# Mutating an antibody Fv against a Bartonella DUF1320 protein

The target was a DUF1320 domain-containing protein from Bartonella.

Target sequence: MAYASKRLIEELWGADFLSDLCGVDEHSDPVLLRKAIDLALNQASGEIDVHLSHRYCVPIAGQPAALSMICVNIAVYNLAIRHTALTTTIEDRYKQAVDLLKRIGEGKAGLGVDEPKIMSEDGPVRDGAFFHAKPRLMGR

Starting Fv, numbered sequentially along each chain: VH: QVQLVQSGAEVKKPGASVKVSCKAFGYTSLNYSIHWVRQAPGQGLEWVGWIKMKNGNTRYAQKFQGRVTMTRDTSISTAYMELSRLRSDDTAVYYCARAPSYGYKLFDSWGQGTMVTVSS VL: DIQMTQSPSSVSASVGDRVTIACQASQYISYNLNWYQQRPGKAPQLLIYAVIFLQSGVPSRFSGSGSGTDFTLTINSLQPEDFATYYCQQGYKDPVTFGGGTKLEIK

Computed backbone of the complex, before any changes:
């Protein structure tokens, strides 16, 4: 299972972004495009797991927001490389995502995994407080 | 290195117009928007609108619709904001800021600001 | 329009303290939340984008969290150069809107 989705990419990068990045035209097969996007998301999720496997049991449960966002930027980078569409913006955001991922894997940043009681149409969203940045030091 | 350099401070009377320029250095493409954000003395940030450098399309905050005009000259990588029928409550620092065409709507570069003072 | 509500409006803290600033959107904005630092007399500078990503050159003592409507900026081990006003900004829908700002004063 991937840490992010095509929909999240579109929410963050724009509705037309993936079509423009991948060079979609009238001859493009939409099934093949979807498979390429899913592969990029799965490959990004695998890269995340490699960085986290020393410190955490992977894959990480609960869809932590940090990993979803890291997954988006890694997947976009991988798609840009494949389609020779890499820009400085995409590359910088990839590096920043990998830097954060390394800090999480080293224990210098937390995941913040929690189950909020507040329901939304997209599932539970943690309300307001972020108090789990340091629980790993407690061993609990 | 990306840099935005704005025109100098302006002192205007009520009813006049002001035109602020924002020149971009270090960009090799037109795939960005210039946003204008103002800050009255001691106050927070207020969005005025944006212009896309590539095609000149604009979007203005409703508060400024009819009083603001944003233009650009791509040959010198410069965006302009003109605000007309000035009032004393238009006194503020006016910033230009760059947003990429794709990705998050964020302002990764800011001009130094242009103080516009409207006084009788 | 999406209202962005910051709290507190000001805070005084000592060097080495941990400071937390809250930002709440009036409606869902996904992860389209950015943080800016504005030092006195200077233009704002991008600090964090998309809730969690540090802009280049930003120290790791800064971190962000949240999603949907509720977001937090945290400064661990406050330094003298962190004296500034902090703004959140949503990029989900036009018009772009900012929080009211949080002034951080170092004692």

All structures and binding changes here were computed rather than measured, reflecting how a model judged each variant's interface.

## CDR-H3 and CDR-L2

Step 1 introduced heavy-chain Y104P. Set against the starting design, this variant was predicted to be a far weaker binder. Tyr104, in CDR-H3, had rested against target Leu12 and Arg93, hydrogen-bonded to target Asn73 and paired its backbone with that of Leu12. With proline, the model found no reliable placement for the antibody. Proline removes the aromatic ring and restricts the backbone, and either change could have disrupted the fit. The starting design remained the incumbent, the best design so far.

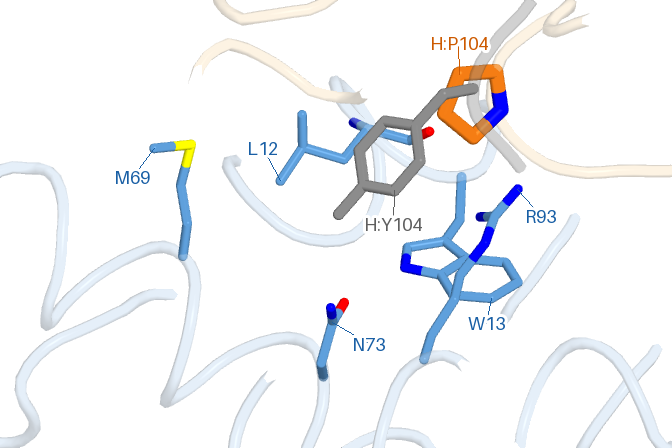
Heavy-chain Y104P, with the old side chain in gray, the new one in orange, and target Leu12, Trp13, Met69, Asn73 and Arg93 in blue. The close-ups each come from a single predicted structure, whose polar contacts are dashed; the text goes by what most predictions agree on, which may be fewer bonds.

Step 2 combined heavy-chain P100D + light-chain Q55P, and the predicted outcome was a gain in binding. Heavy-chain Pro100 had only grazed target Arg93, whereas Asp100 lay against target Thr89 and hydrogen-bonded to it. In CDR-L2, position 55 stayed in marginal contact with target Gln96, while light-chain Ser56 lost its hydrogen bond to that residue. The new polar contact was a plausible source of the gain, though neither mutation was tested alone. Both were carried forward.

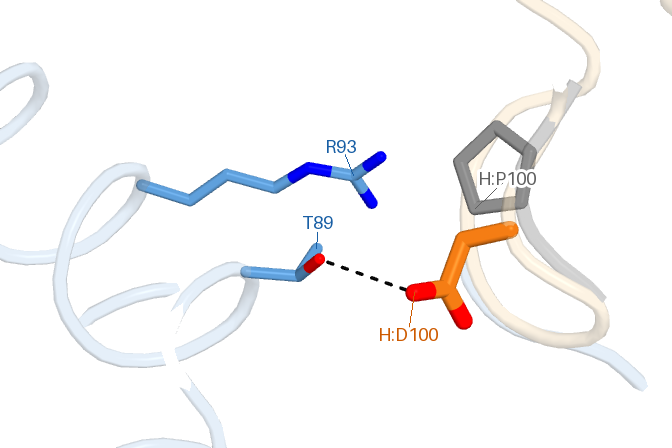
Heavy-chain P100D beside target Thr89 and Arg93.

## The light-chain aromatics

Following light-chain Y31F + P55E in step 3, the antibody was predicted to bind far more weakly than the incumbent. Tyr31, in CDR-L1, had covered a hydrophobic patch of target Leu8, Leu12, Ala65 and Met69, while Pro55 had just brushed target Gln96. The variant had no dependable binding geometry. Phenylalanine keeps the ring, so the missing hydroxyl, the new charge at position 55 or both could have been responsible. Neither mutation was kept.

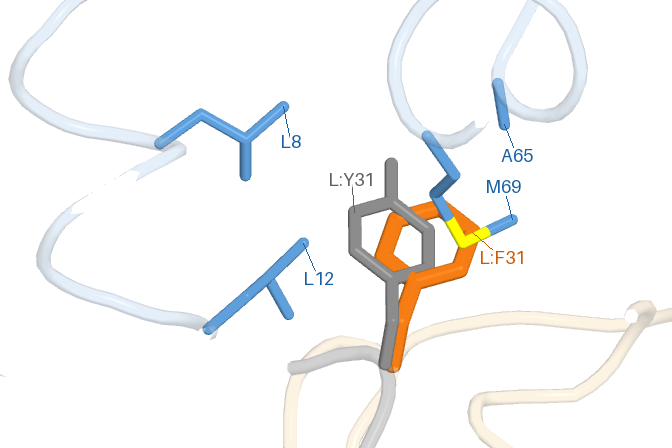
Light-chain Y31F laid onto the earlier design's pose, with target Leu8, Leu12, Ala65 and Met69.

Step 4 was light-chain Y49F + S56R, and its computed effect was strongly unfavorable for binding. Framework residue Tyr49 had leaned on target Arg93 and Gln96 and hydrogen-bonded to the latter, which Ser56 scarcely reached. The new complex could not be modelled with confidence. Phenylalanine lacks tyrosine's hydrogen-bonding group, and arginine may have brought unwelcome positive charge toward target Arg93, but the two effects could not be separated. The incumbent stood.

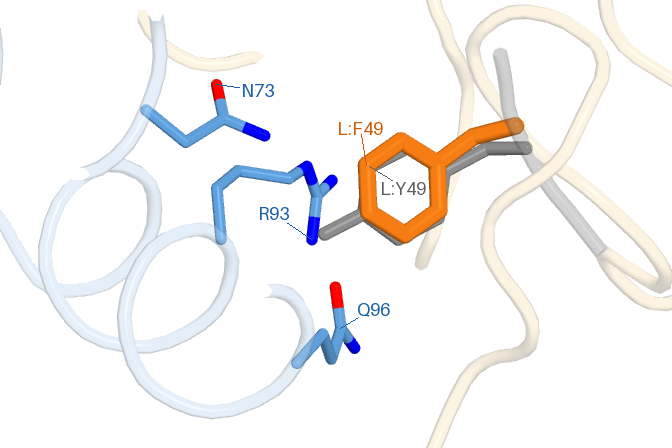
Light-chain Y49F with target Asn73, Arg93 and Gln96.

Checked in silico at step 5, heavy-chain G103Y + light-chain F53V looked like a major downgrade. Gly103 had formed a backbone-to-backbone hydrogen bond with target Trp13, and Phe53, in CDR-L2, had nestled among target Met69, Ile70, Asn73, Ala97 and Leu100. No convincing pose emerged afterward. Tyrosine may have crowded a close backbone approach, and valine may have been too small for the largely hydrophobic site. The pair was discarded.

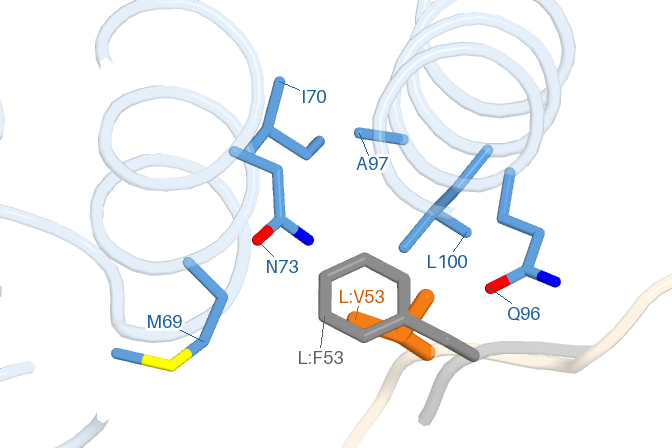
Light-chain F53V among target Met69, Ile70, Asn73, Gln96, Ala97 and Leu100.

## Around target Gln96 and Glu11

In step 6, the predicted effect of light-chain P55Q + D94E on binding was detrimental. The restored Gln55 hydrogen-bonded to target Gln96, which proline had hardly contacted, and position 94 in CDR-L3 made no lasting contact in either form. Light-chain Ser56 and Asn32 gained hydrogen bonds to target Gln96 and the Glu11 backbone, respectively, while light-chain Ser60 lost its packing against target Arg103. These contacts did not readily explain the decline, since hydrogen bonds had been added. The incumbent kept Pro55 and Asp94.

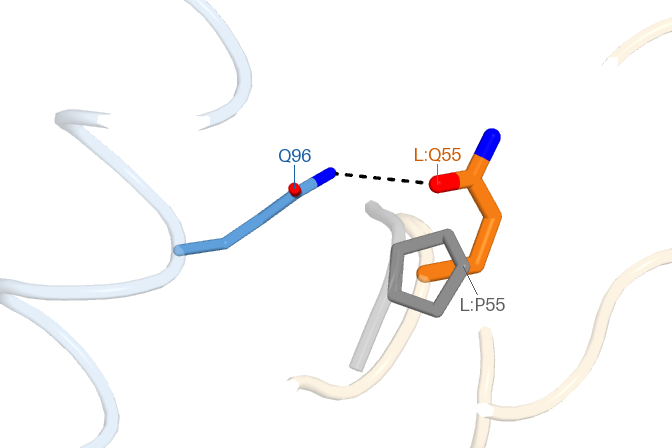
Light-chain P55Q beside target Gln96.

The light-chain S30R variant of step 7, set against the incumbent, was a weaker predicted binder. In CDR-L1, Ser30 had touched and hydrogen-bonded to target Glu11. Arginine formed a salt bridge there, but the pose shifted. Hydrogen bonds disappeared between heavy-chain Asp100 and target Thr89, heavy-chain Tyr104 and target Asn73, and light-chain Tyr28 and target Glu11. The charges were complementary, but accommodating the bulky guanidinium group may have disturbed the wider fit. Serine stayed.

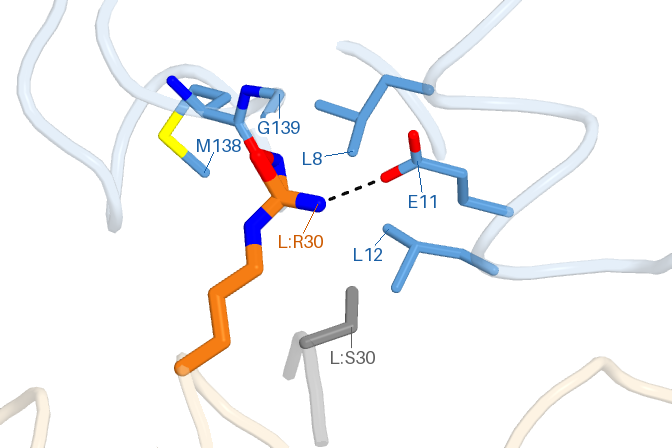
Light-chain S30R with target Leu8, Glu11, Leu12, Met138 and Gly139.

## The heavy-chain loops and CDR-L1

The modelled outcome of step 8, heavy-chain S101N, was a gain in binding. Neither residue at this CDR-H3 position held a steady contact with the target, but its neighbours changed partners. Heavy-chain Asp100 traded its hydrogen bond to target Thr89 for a salt bridge with target Arg93, and heavy-chain Tyr102 gained a hydrogen bond to target Thr87 and packing against Thr89. Asparagine may therefore have acted through the loop's shape. The other hydrogen bonds lost in step 7 vanished here too, so their loss alone could not explain that earlier result. Asn101 joined the incumbent.

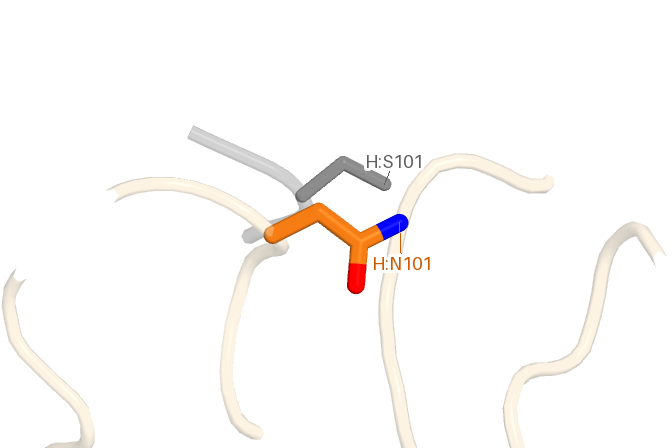
Heavy-chain S101N, with no target residue close enough to be drawn.

Following heavy-chain N57D in step 9, the antibody was expected to bind about as strongly as before. This CDR-H2 position made no persistent target contact as either asparagine or aspartate. The two side chains are similar in size, and the added charge apparently had no partner to attract or repel. The mutation was not adopted.

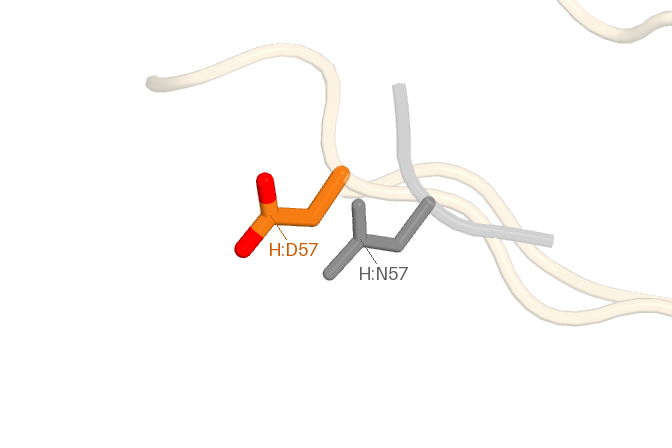
Heavy-chain N57D, with no target residue near enough to show.

Step 10 tried light-chain S30K, with a computed effect that was about neutral for binding. Lysine replaced serine's hydrogen bond to target Glu11 with packing and a salt bridge. Heavy-chain Tyr104 gained contact with target Trp13 and a hydrogen bond to target Asn73, and light-chain Ser56 bonded to target Gln96. As with arginine, pairing charges brought no net benefit, perhaps because charged groups must shed water to meet. The incumbent retained Ser30.

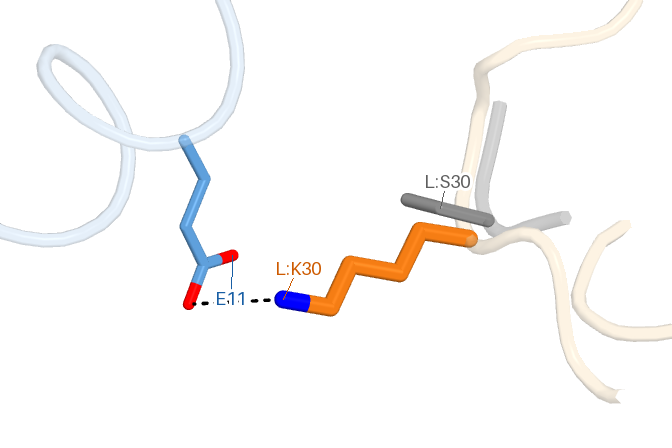
Light-chain S30K beside target Glu11.

Checked in silico at step 11, heavy-chain L106A looked like an upgrade. Leu106, in CDR-H3, had only skimmed target Arg93, and alanine made no steady target contact. Heavy-chain Asp100 gave up its salt bridge with Arg93 and returned to target Thr89, packing and hydrogen-bonding there. Heavy-chain Tyr102 left target Thr87 and Thr89 and gained a hydrogen bond to target Asp20. A smaller side chain may have let the loop settle more comfortably, although the exchanged contacts did not establish why. Ala106 was carried forward.

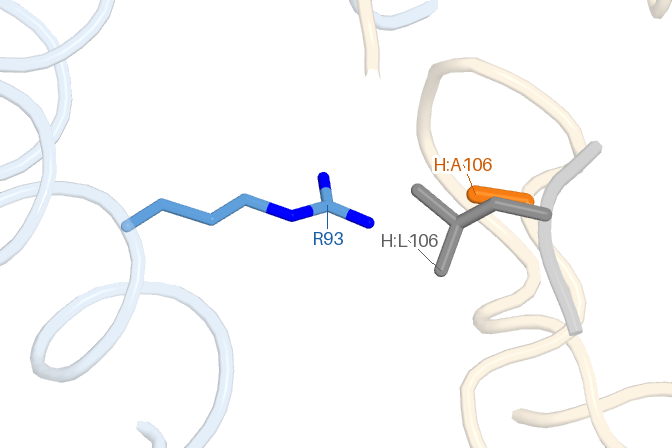
Heavy-chain L106A near target Arg93.

## The aromatic contacts of both chains

In step 12, the predicted effect of light-chain Y31V + F53N on binding was severely detrimental. Tyr31 had lain across target Leu12, Ala65 and Met69, and Phe53 across target Met69, Ile70, Ala97 and Leu100. Without these rings, the antibody's placement became uncertain. Valine covers less surface, and polar asparagine is a poor match for hydrophobic neighbours, so lost packing was a likely cause. Each mutation's share was unknown, and both were dropped.

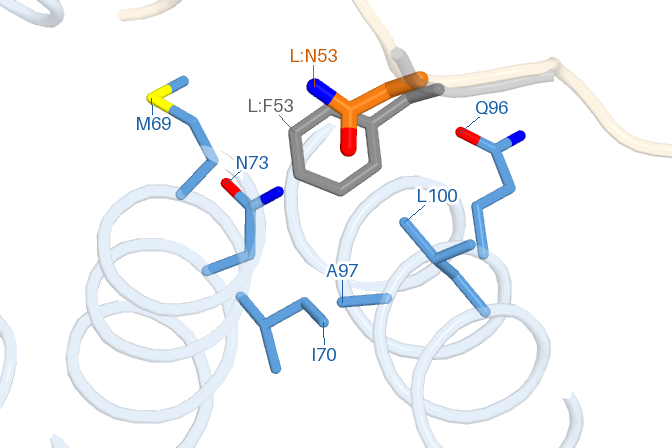
Light-chain F53N among target Met69, Ile70, Asn73, Gln96, Ala97 and Leu100.

Step 13's heavy-chain D100N + Y104E variant was predicted to be a much weaker binder than the incumbent. Asp100 had engaged target Thr89, while Tyr104 had its backbone bond to target Leu12, packing against Leu12 and Arg93, and hydrogen bonds to target Trp13 and Asn73. The variant yielded no trustworthy pose. Asparagine can still hydrogen-bond but lacks the charge, and glutamate cannot reproduce a ring's packing, even with an arginine nearby. Either could have contributed, and neither was kept.

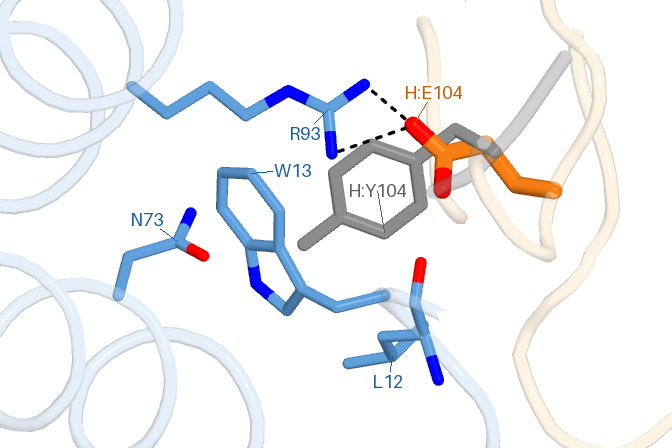
Heavy-chain Y104E with target Leu12, Trp13, Asn73 and Arg93.

Following heavy-chain Y102F + G103Y in step 14, modelled binding was far weaker. Tyr102 had pressed against target Phe17 and Asp20, hydrogen-bonded to Asp20 and used its backbone to bond to target Arg93. Gly103 had paired with the backbone of target Trp13. No arrangement was predicted reliably for the variant. Both steps containing G103Y fared badly, consistent with a need for glycine, but the lost hydroxyl at position 102 could also have mattered. The incumbent was unchanged.

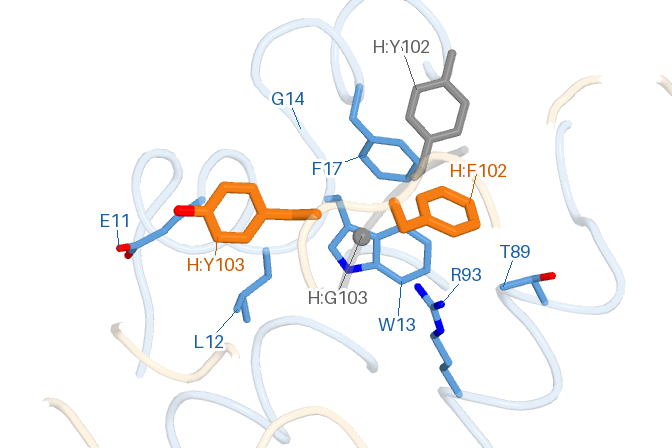
Heavy-chain Y102F + G103Y with target residues including Leu12, Trp13, Phe17 and Arg93.

Step 15 was heavy-chain Y104Q, and its predicted effect was strongly unfavorable for binding. Glutamine still touched target Leu12 and hydrogen-bonded to its backbone, but lacked tyrosine's packing against target Arg93 and its bonds to target Trp13 and Asn73. Heavy-chain Tyr102 also lost its backbone bond to Arg93. Together with the proline and glutamate variants, this suggested that the site depended on tyrosine's broad ring and polar tip. Tyr104 stayed.

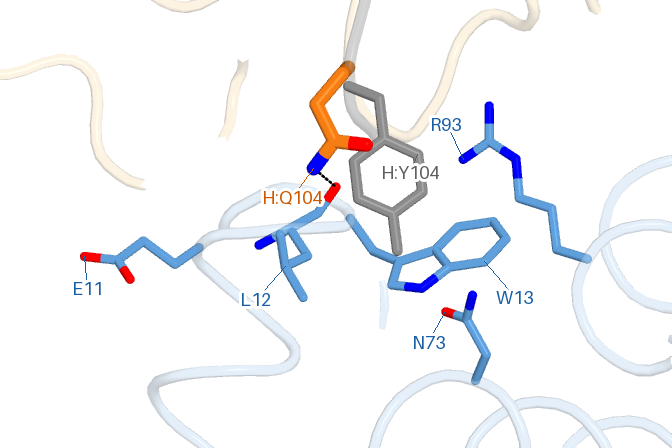
Heavy-chain Y104Q with target Glu11, Leu12, Trp13, Asn73 and Arg93.

## The whole interface

The best design was the incumbent from step 11, carrying heavy-chain P100D + S101N + L106A and light-chain Q55P. It was predicted to bind far better than the start, with a confidently modelled interface.

Final sequence: VH: QVQLVQSGAEVKKPGASVKVSCKAFGYTSLNYSIHWVRQAPGQGLEWVGWIKMKNGNTRYAQKFQGRVTMTRDTSISTAYMELSRLRSDDTAVYYCARADNYGYKAFDSWGQGTMVTVSS VL: DIQMTQSPSSVSASVGDRVTIACQASQYISYNLNWYQQRPGKAPQLLIYAVIFLPSGVPSRFSGSGSGTDFTLTINSLQPEDFATYYCQQGYKDPVTFGGGTKLEIK

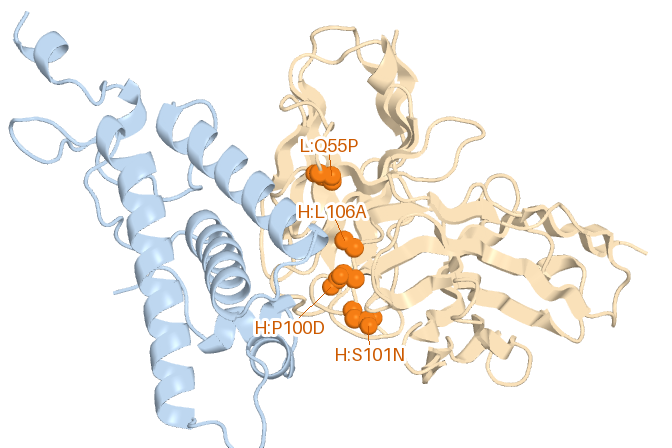
The final complex, with the target in pale blue, the binder in pale orange and the side chains that differ from the start as orange spheres.

The predictions favored aromatic and hydrophobic side chains against this target's helices. Light-chain Tyr31, Ile52 and Phe53 covered the nonpolar surface around target Met69, and light-chain Tyr49 met target Arg93 and Gln96. Heavy-chain Tyr102 engaged target Phe17 and Asp20, while heavy-chain Gly103 and Tyr104 paired with the backbone of target Trp13 and Leu12. Polar groups completed the interface: heavy-chain Asp100 at target Thr89, light-chain Tyr28 and Ser30 at target Glu11, and light-chain Ser56 at target Gln96.

The predictions disfavored replacing heavy-chain Tyr104, as single mutations showed. They also argued against enlarging heavy-chain Gly103, shrinking the light-chain rings or removing tyrosine hydroxyls, although that evidence came only from paired mutations. A positive charge at light-chain position 30 offered no advantage. What they favored was keeping the aromatic contacts and the glycine intact while adjusting the flanking CDR-H3 positions, with short polar side chains at 100 and 101 and a small one at 106.